# Nanobody mutations against a PepSY domain-containing protein

The target was a PepSY domain-containing protein, possibly a single domain of it: MSFTHAANETSSIRTPAGQSLSLGDSYADMQSRMHLSPSSMITHELQEGKNRYLAMDYTYEVENMLYTITIVNDRVKKIEWLNTDQDMQTKITKQ

The starting binder was a nanobody of 113 residues: EVQLVESGGGVVQPGGSLRLSCVASRIDYILLVTAWYRQTPGNQRDWLATITITGRTRYADSVKGRFTVSRDNAKNTVYLQMNSLRPEDTALYYCRDLVNDYWGQGTLVTVSS

Computed backbone of the complex, before any changes:
């Protein structure tokens, strides 16, 4: 039921090397622009409407940020981020 | 559907030690970012420590120096080593997956003479 601690979705990120990675970029673009080995790689099925796709989640940890980039059919389908300091912030009621 | 499972709680005297463990209910679910919390009756859950898949850690000031969070990637298990336990550490201890917001049922730690 909580929404405050799930990873956040975005359309683009600035990579550690200072480049941009966006939805629709290729796997090769991700590999070259992240310029890091992923910390995790997980395969799962992704469903959109009636269609089911093989998805690969690549997770990168950069300091306090965790990025998960989902590749489907050689393209960046989804980009997620999580600030690993988020747990301290859950006790702060901000407006 | 994934649940986390804590273990290792029990009764210990002040000054004692316990090691808690956290695993996922599914063996194929990789713990990427895991945090430990505790809760006393009538209070909200307090954050204690966080560990990431690469081993980056953070601690609440109240437990820094006494508690150590660690992980064994081969076993996909996260641990909380609790040393120099005090009566105020008595609580229900939870692990939480920060990526997908999964919780465990909690494991009880009682520190009393």

Residues are numbered sequentially along each chain, without an antibody numbering scheme. All structures and binding outcomes here came from computational prediction, and none was measured.

Initially, the binder's CDR1 met the target's strands, with I30 against target I42 and V33 against target L82 and nearby T84. In CDR2, T52 and T54 hydrogen-bonded to target E61, while T50 and R58 engaged the target's helical D87 and D85, respectively. CDR3 and the framework made further contacts. Each trial mutated the incumbent, the best design up to that point.

## Trial 1: T54->Y and V99->R

As a result of T54->Y and V99->R, predicted affinity decreased. Binder T54 in CDR2 had hydrogen-bonded to target E61, and V99 in CDR3 had paired its backbone with target A7. The variant had no reliable pose, so neither larger side chain could be singled out. The starting design remained the incumbent.

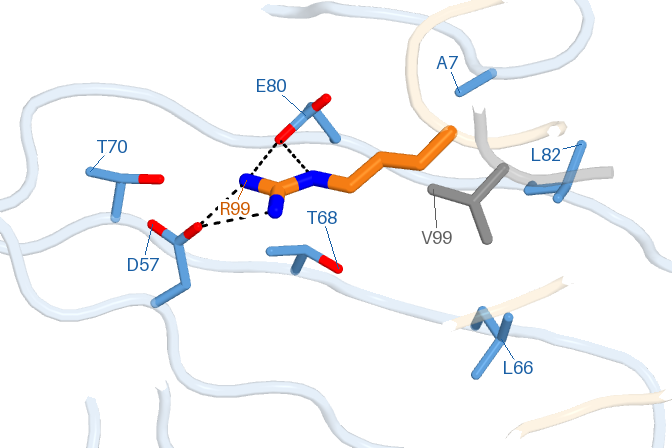
V99->R near target A7, T68 and E80, with the old side chain gray, the new one orange and target residues blue. Only one of the repeated predictions is pictured each time, with dashes for its possible hydrogen bonds; the text follows the consensus of the predictions, so the two can differ.

## Trial 2: A35->S and L98->S

In silico, the A35->S and L98->S variant's affinity improved greatly over the incumbent. Binder A35 in CDR1 had lacked a stable contact, and L98 in CDR3 had only grazed the target. Both serines hydrogen-bonded to target D87, which also gained a hydrogen bond from binder Y37 and a salt bridge from binder R96. Small hydroxyl groups probably satisfied this carboxylate as nonpolar side chains could not. Both mutations were kept.

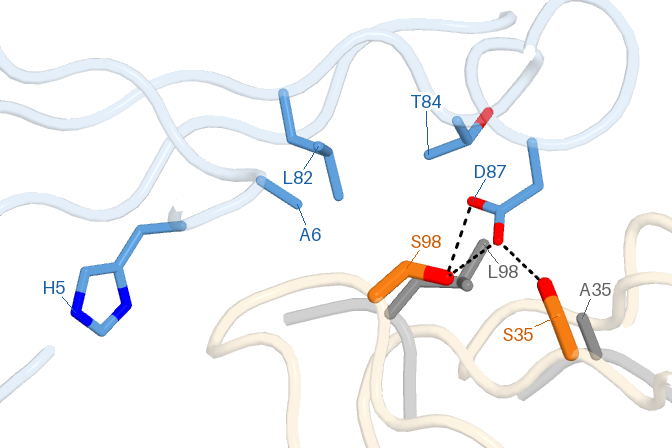
L98->S and A35->S beside target L82, T84 and D87.

## Trial 3: D28->E and R58->K

The predicted binding change for D28->E and R58->K was a decrease. Binder position 28 in CDR1 made no lasting contact in either form. In CDR2, R58 had formed a salt bridge with target D85 and rested against target M88, whereas lysine scarcely reached them. Arginine's longer, flatter side chain may have mattered as well as its charge. The pair was discarded.

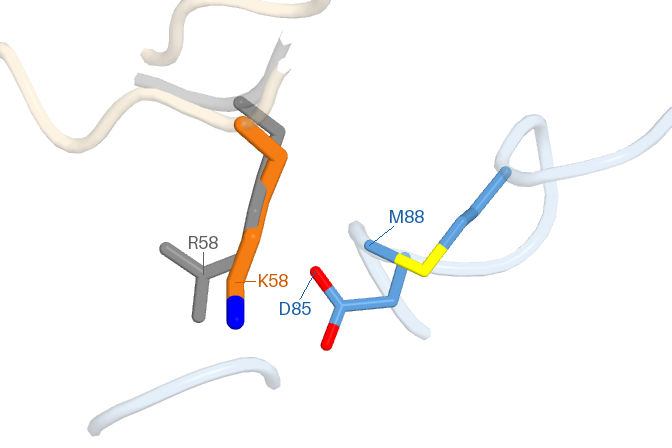
R58->K with target D85 and M88.

## Trial 4: I30->L and L32->F

With I30->L and L32->F in CDR1, modelled affinity fell. Binder F32 extended the leucine's contact with target L66 to M1, S40, I42 and T59, but L30 loosened its hold on target I42. The binder also lost V33's contact with target L82 and backbone hydrogen bonds to target E61 and A7. These losses apparently outweighed the ring's wider reach, and the incumbent stood.

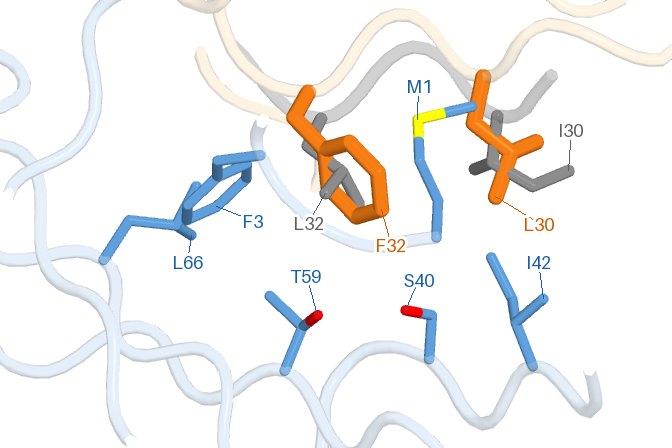
L32->F and I30->L among target S40, I42, T59 and L66.

## Trial 5: I53->L and V99->K

The I53->L and V99->K variant's computed affinity improved over the incumbent. In CDR2, L53 settled against target S39 and S40, which isoleucine had only brushed. Binder K99 retained the backbone bond to target A7, lay against target T68 and formed a salt bridge with target E80. Better fit and charge pairing plausibly offset the contacts that binder R56 lost with target N64, T84 and D85. Both mutations were carried forward.

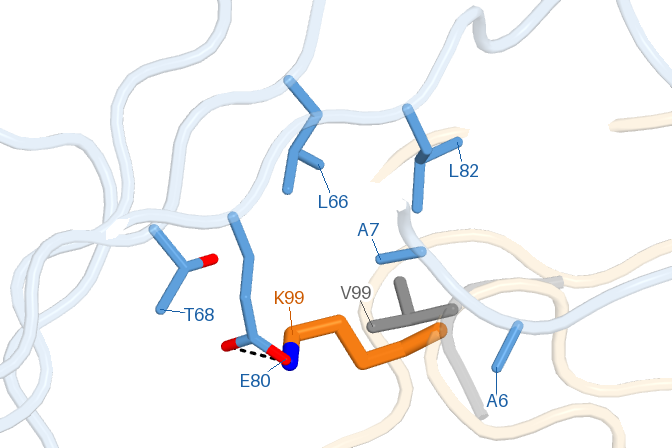
V99->K with target A7, T68 and E80.

## Trial 6: T34->V and S35->N

For T34->V and S35->N in CDR1, the predicted change in binding was a large decrease. Binder T34 had made no consistent contact, while S35 had hydrogen-bonded to target D87. No dependable pose emerged. Asparagine may have been too large for the serine's place, and neither mutation was retained.

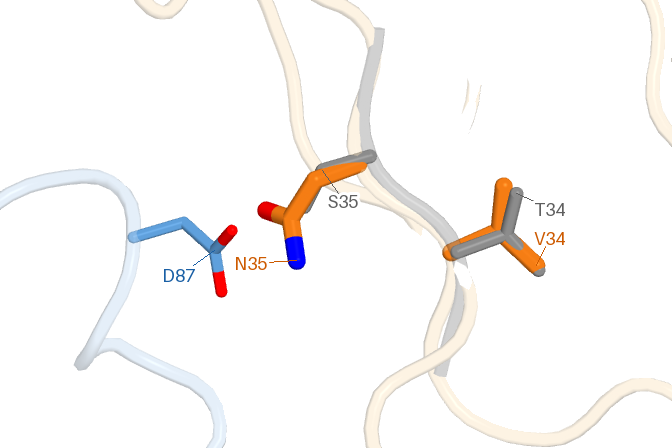
S35->N and T34->V near target D87, with the variant laid onto the earlier design's pose.

## Trial 7: R96->N and K99->Y

As a result of R96->N and K99->Y in CDR3, predicted affinity dropped sharply. Binder R96 had contacted target T4 and H5 and formed a salt bridge with D87, but the short, neutral asparagine merely grazed target K91. Binder Y99 replaced its salt bridge to target E80 with hydrogen bonds to T68 and E80, and lay against L66 and L82. The pose shifted, and binder S35 and Y37 lost their bonds to target D87. That disruption probably outweighed the tyrosine's contacts, and the pair was dropped.

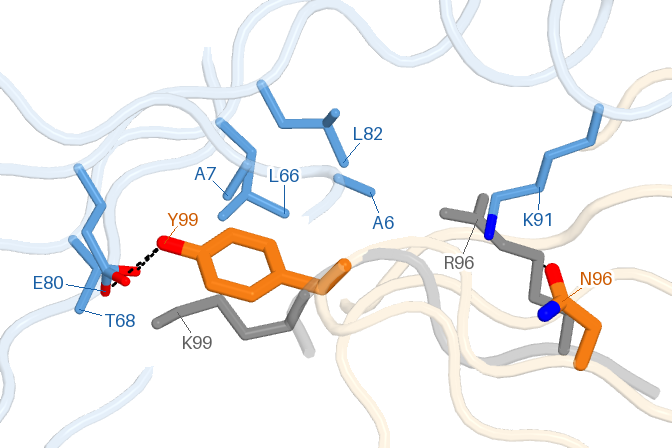
K99->Y and R96->N with target L66, T68, E80, L82 and K91.

## Trial 8: V33->R and R56->K

In silico, the V33->R and R56->K variant's affinity declined steeply relative to the incumbent. Binder V33 had sat against target L82 and T84, and R56 in CDR2 against target E63. The variant could not be placed with confidence and was rejected. A long, charged residue probably fitted poorly in the valine's largely nonpolar site.

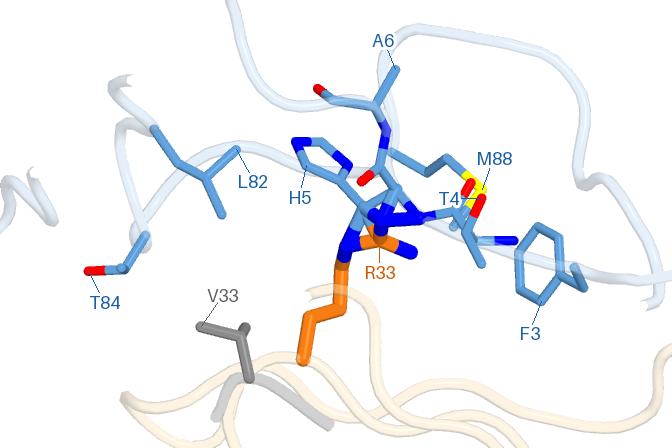
V33->R near target L82, T84 and M88.

## Trial 9: L32->V and D101->F

The computed binding change for L32->V and D101->F was a large decrease. Binder position 32 stayed in marginal contact with target L66, while position 101 in CDR3 lost its faint contact with target T4 and A6. Despite some CDR2 gains, framework residues Q44, R45 and D46 lost their contacts with target T93, K94 and K91, respectively. The local changes did not explain so large a decline. The incumbent was unchanged.

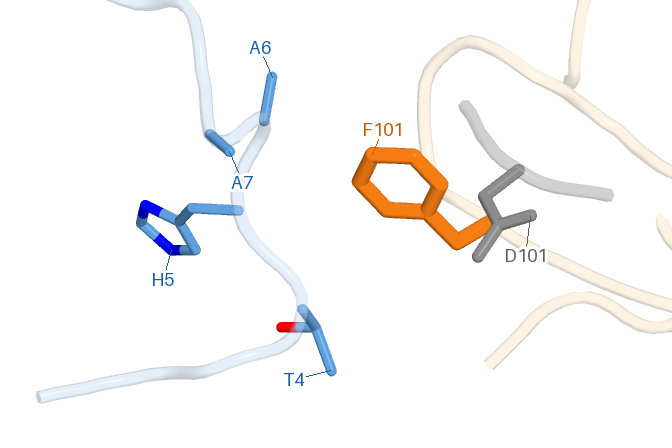
D101->F beside target T4, H5, A6 and A7.

## Trial 10: R96->W and N100->R

Following R96->W and N100->R in CDR3, predicted affinity decreased greatly, and no credible pose was found. Binder N100 had been peripheral, just reaching target A6. Tryptophan could not reproduce R96's salt bridge to target D87, making it the likelier cause. Both mutations were discarded.

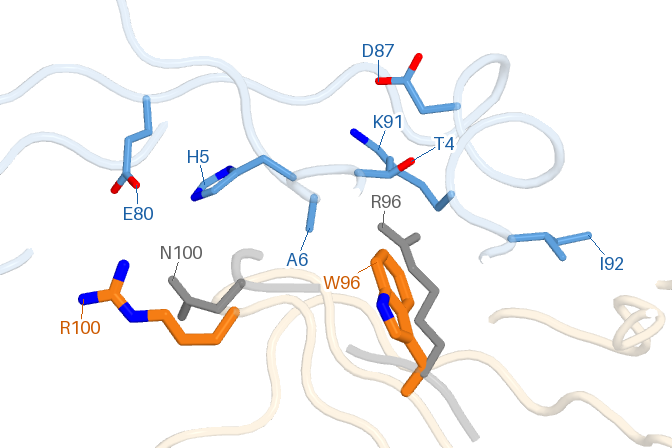
R96->W and N100->R near target H5, A6 and D87.

## Trial 11: L32->Y and T34->V

The L32->Y and T34->V variant's modelled affinity rose above the incumbent's. Binder Y32 lay against target T59 and L66, which leucine had only skimmed, while position 34 still made no stable contact. Binder L53 left target S40 for T59 and L66 and gained a backbone hydrogen bond to E61. Fuller coverage of this strand surface probably helped, although phenylalanine had not sufficed alongside I30->L. Both mutations were kept, and the tolerance of V34 pointed to S35->N as the problem in trial 6.

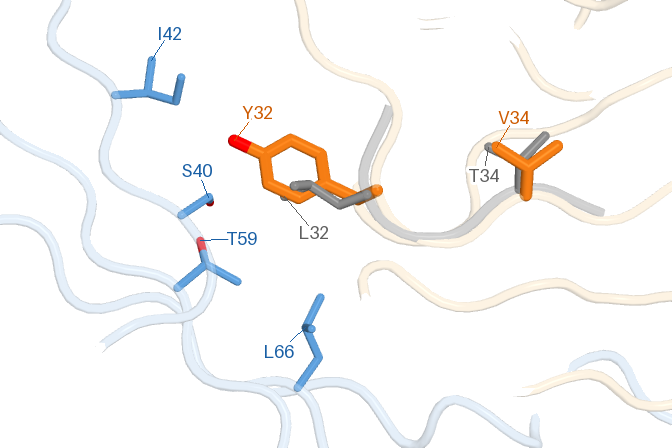
L32->Y and T34->V with target I42, T59 and L66.

## Trial 12: S98->T and D101->N

For S98->T and D101->N in CDR3, the predicted binding change was a steep decrease. Binder N101 preserved the contact with target A6, but T98 lost the hydrogen bond to target D87. Binder S35, Y37 and R45 also lost contacts. Threonine's extra methyl group may have kept its hydroxyl from aligning with the carboxylate. The incumbent was retained.

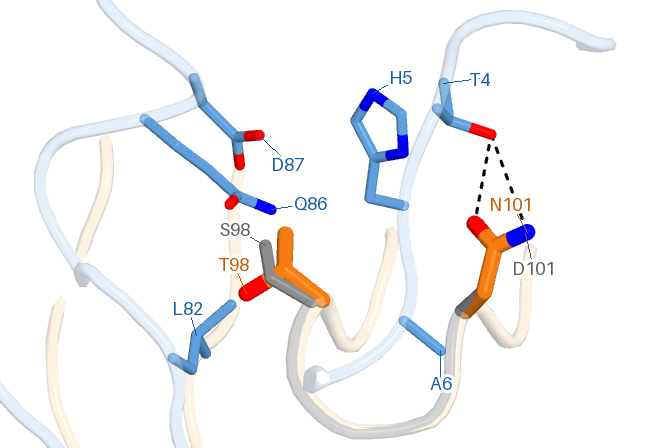
S98->T and D101->N with target A6, L82 and D87.

## Trial 13: Y32->L and S98->L

As a result of the reversions Y32->L and S98->L, computed affinity fell markedly. Binder L32 kept target L66 but lost T59. Binder L98 pressed against target T84 and D87 without hydrogen-bonding, probably an unfavorable way to cover a charge. Binder R56 regained its earlier contacts, but V33, S35 and Y37 lost some of theirs. Neither reversion was kept.

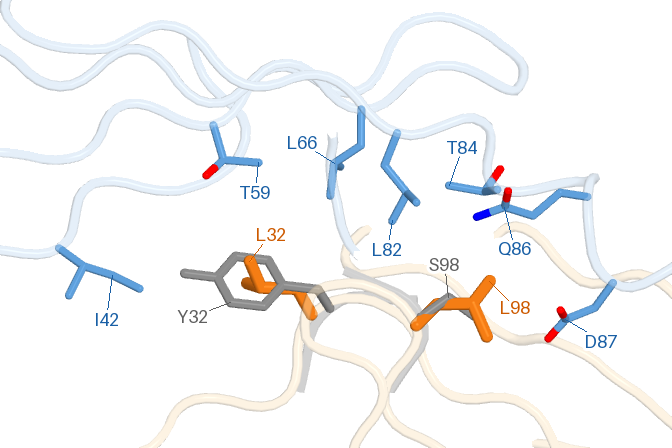
S98->L and Y32->L with target T59, L66, T84 and D87.

## Trial 14: R58->F and K99->Y

In silico, the R58->F and K99->Y variant's affinity declined far below the incumbent's. Neutral rings replaced the binder's salt-bridge partners for target D85 and E80, respectively, and the pose became unreliable. Lost charge pairing was a plausible cause, though the two effects could not be separated. The pair was rejected.

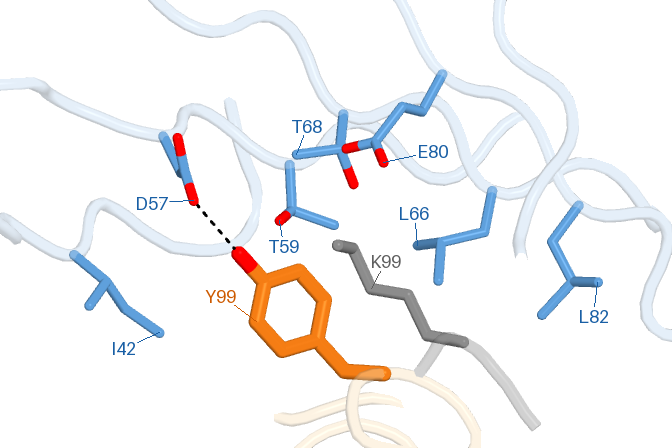
K99->Y near target L66, T68, E80 and L82.

## Trial 15: T52->Y and R96->L

The predicted binding change for T52->Y and R96->L was a large decrease, with no trustworthy pose. Binder T52 had hydrogen-bonded to target E61 and touched T84, a space tyrosine may have overfilled. Leucine at binder position 96 offered no charge to target D87. The incumbent stood.

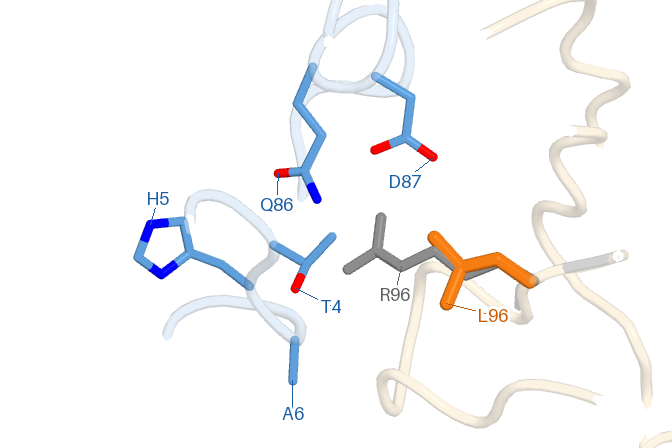
R96->L near target H5 and D87, with the variant laid onto the earlier design's pose.

## Trial 16: R96->D and S98->E

With R96->D and S98->E, modelled affinity dropped substantially. Both binder residues had bonded to target D87, and their acidic replacements probably repelled it. The variant lacked a reliable pose and was discarded.

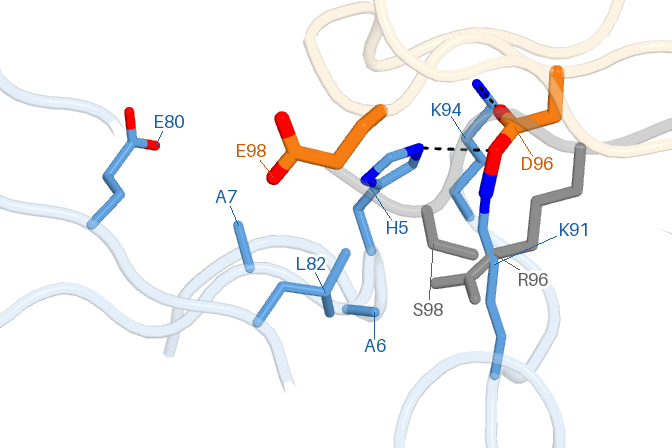
S98->E and R96->D near target H5, A6, E80 and L82.

## The final design and the target's preferences

The best design came from trial 11 and carried L32->Y, T34->V, A35->S, I53->L, L98->S and V99->K. It had a confidently modelled interface and far better predicted binding than the start.

Its sequence was: EVQLVESGGGVVQPGGSLRLSCVASRIDYILYVVSWYRQTPGNQRDWLATITLTGRTRYADSVKGRFTVSRDNAKNTVYLQMNSLRPEDTALYYCRDSKNDYWGQGTLVTVSS

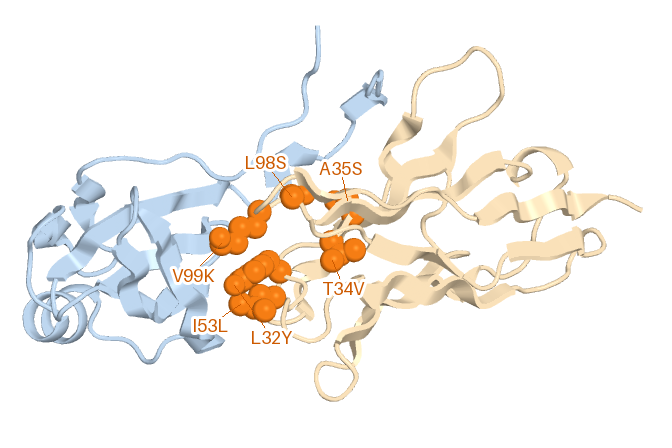
The final complex, with the target pale blue, the binder pale orange and side chains that differ from the start as orange spheres.

Because mutations came in pairs, individual preferences remained inferences. The predictions most clearly favored surrounding target D87 with small hydrogen-bond donors and a positive charge, supplied by binder S35, S98 and R96. They also favored binder R58 opposite target D85, K99 opposite target E80, and threonines at binder positions 52 and 54 beside target E61.

On the target's strands, the preferred design placed Y32 and L53 over target T59 and L66, I30 against target I42, and compact V33 against target L82. Binder framework residues Y37, Q44 to W47 and W103 completed the interface along target D87 to K94.

The predictions argued against larger, nonpolar or acidic replacements for the binder's serines, loss of R96, a charge at position 33, and bulky rings in place of the residues bonding to target E61, E80 or D85. Even conservative substitutions such as S98->T and R58->K accompanied weaker predicted binding when they displaced an existing polar bond.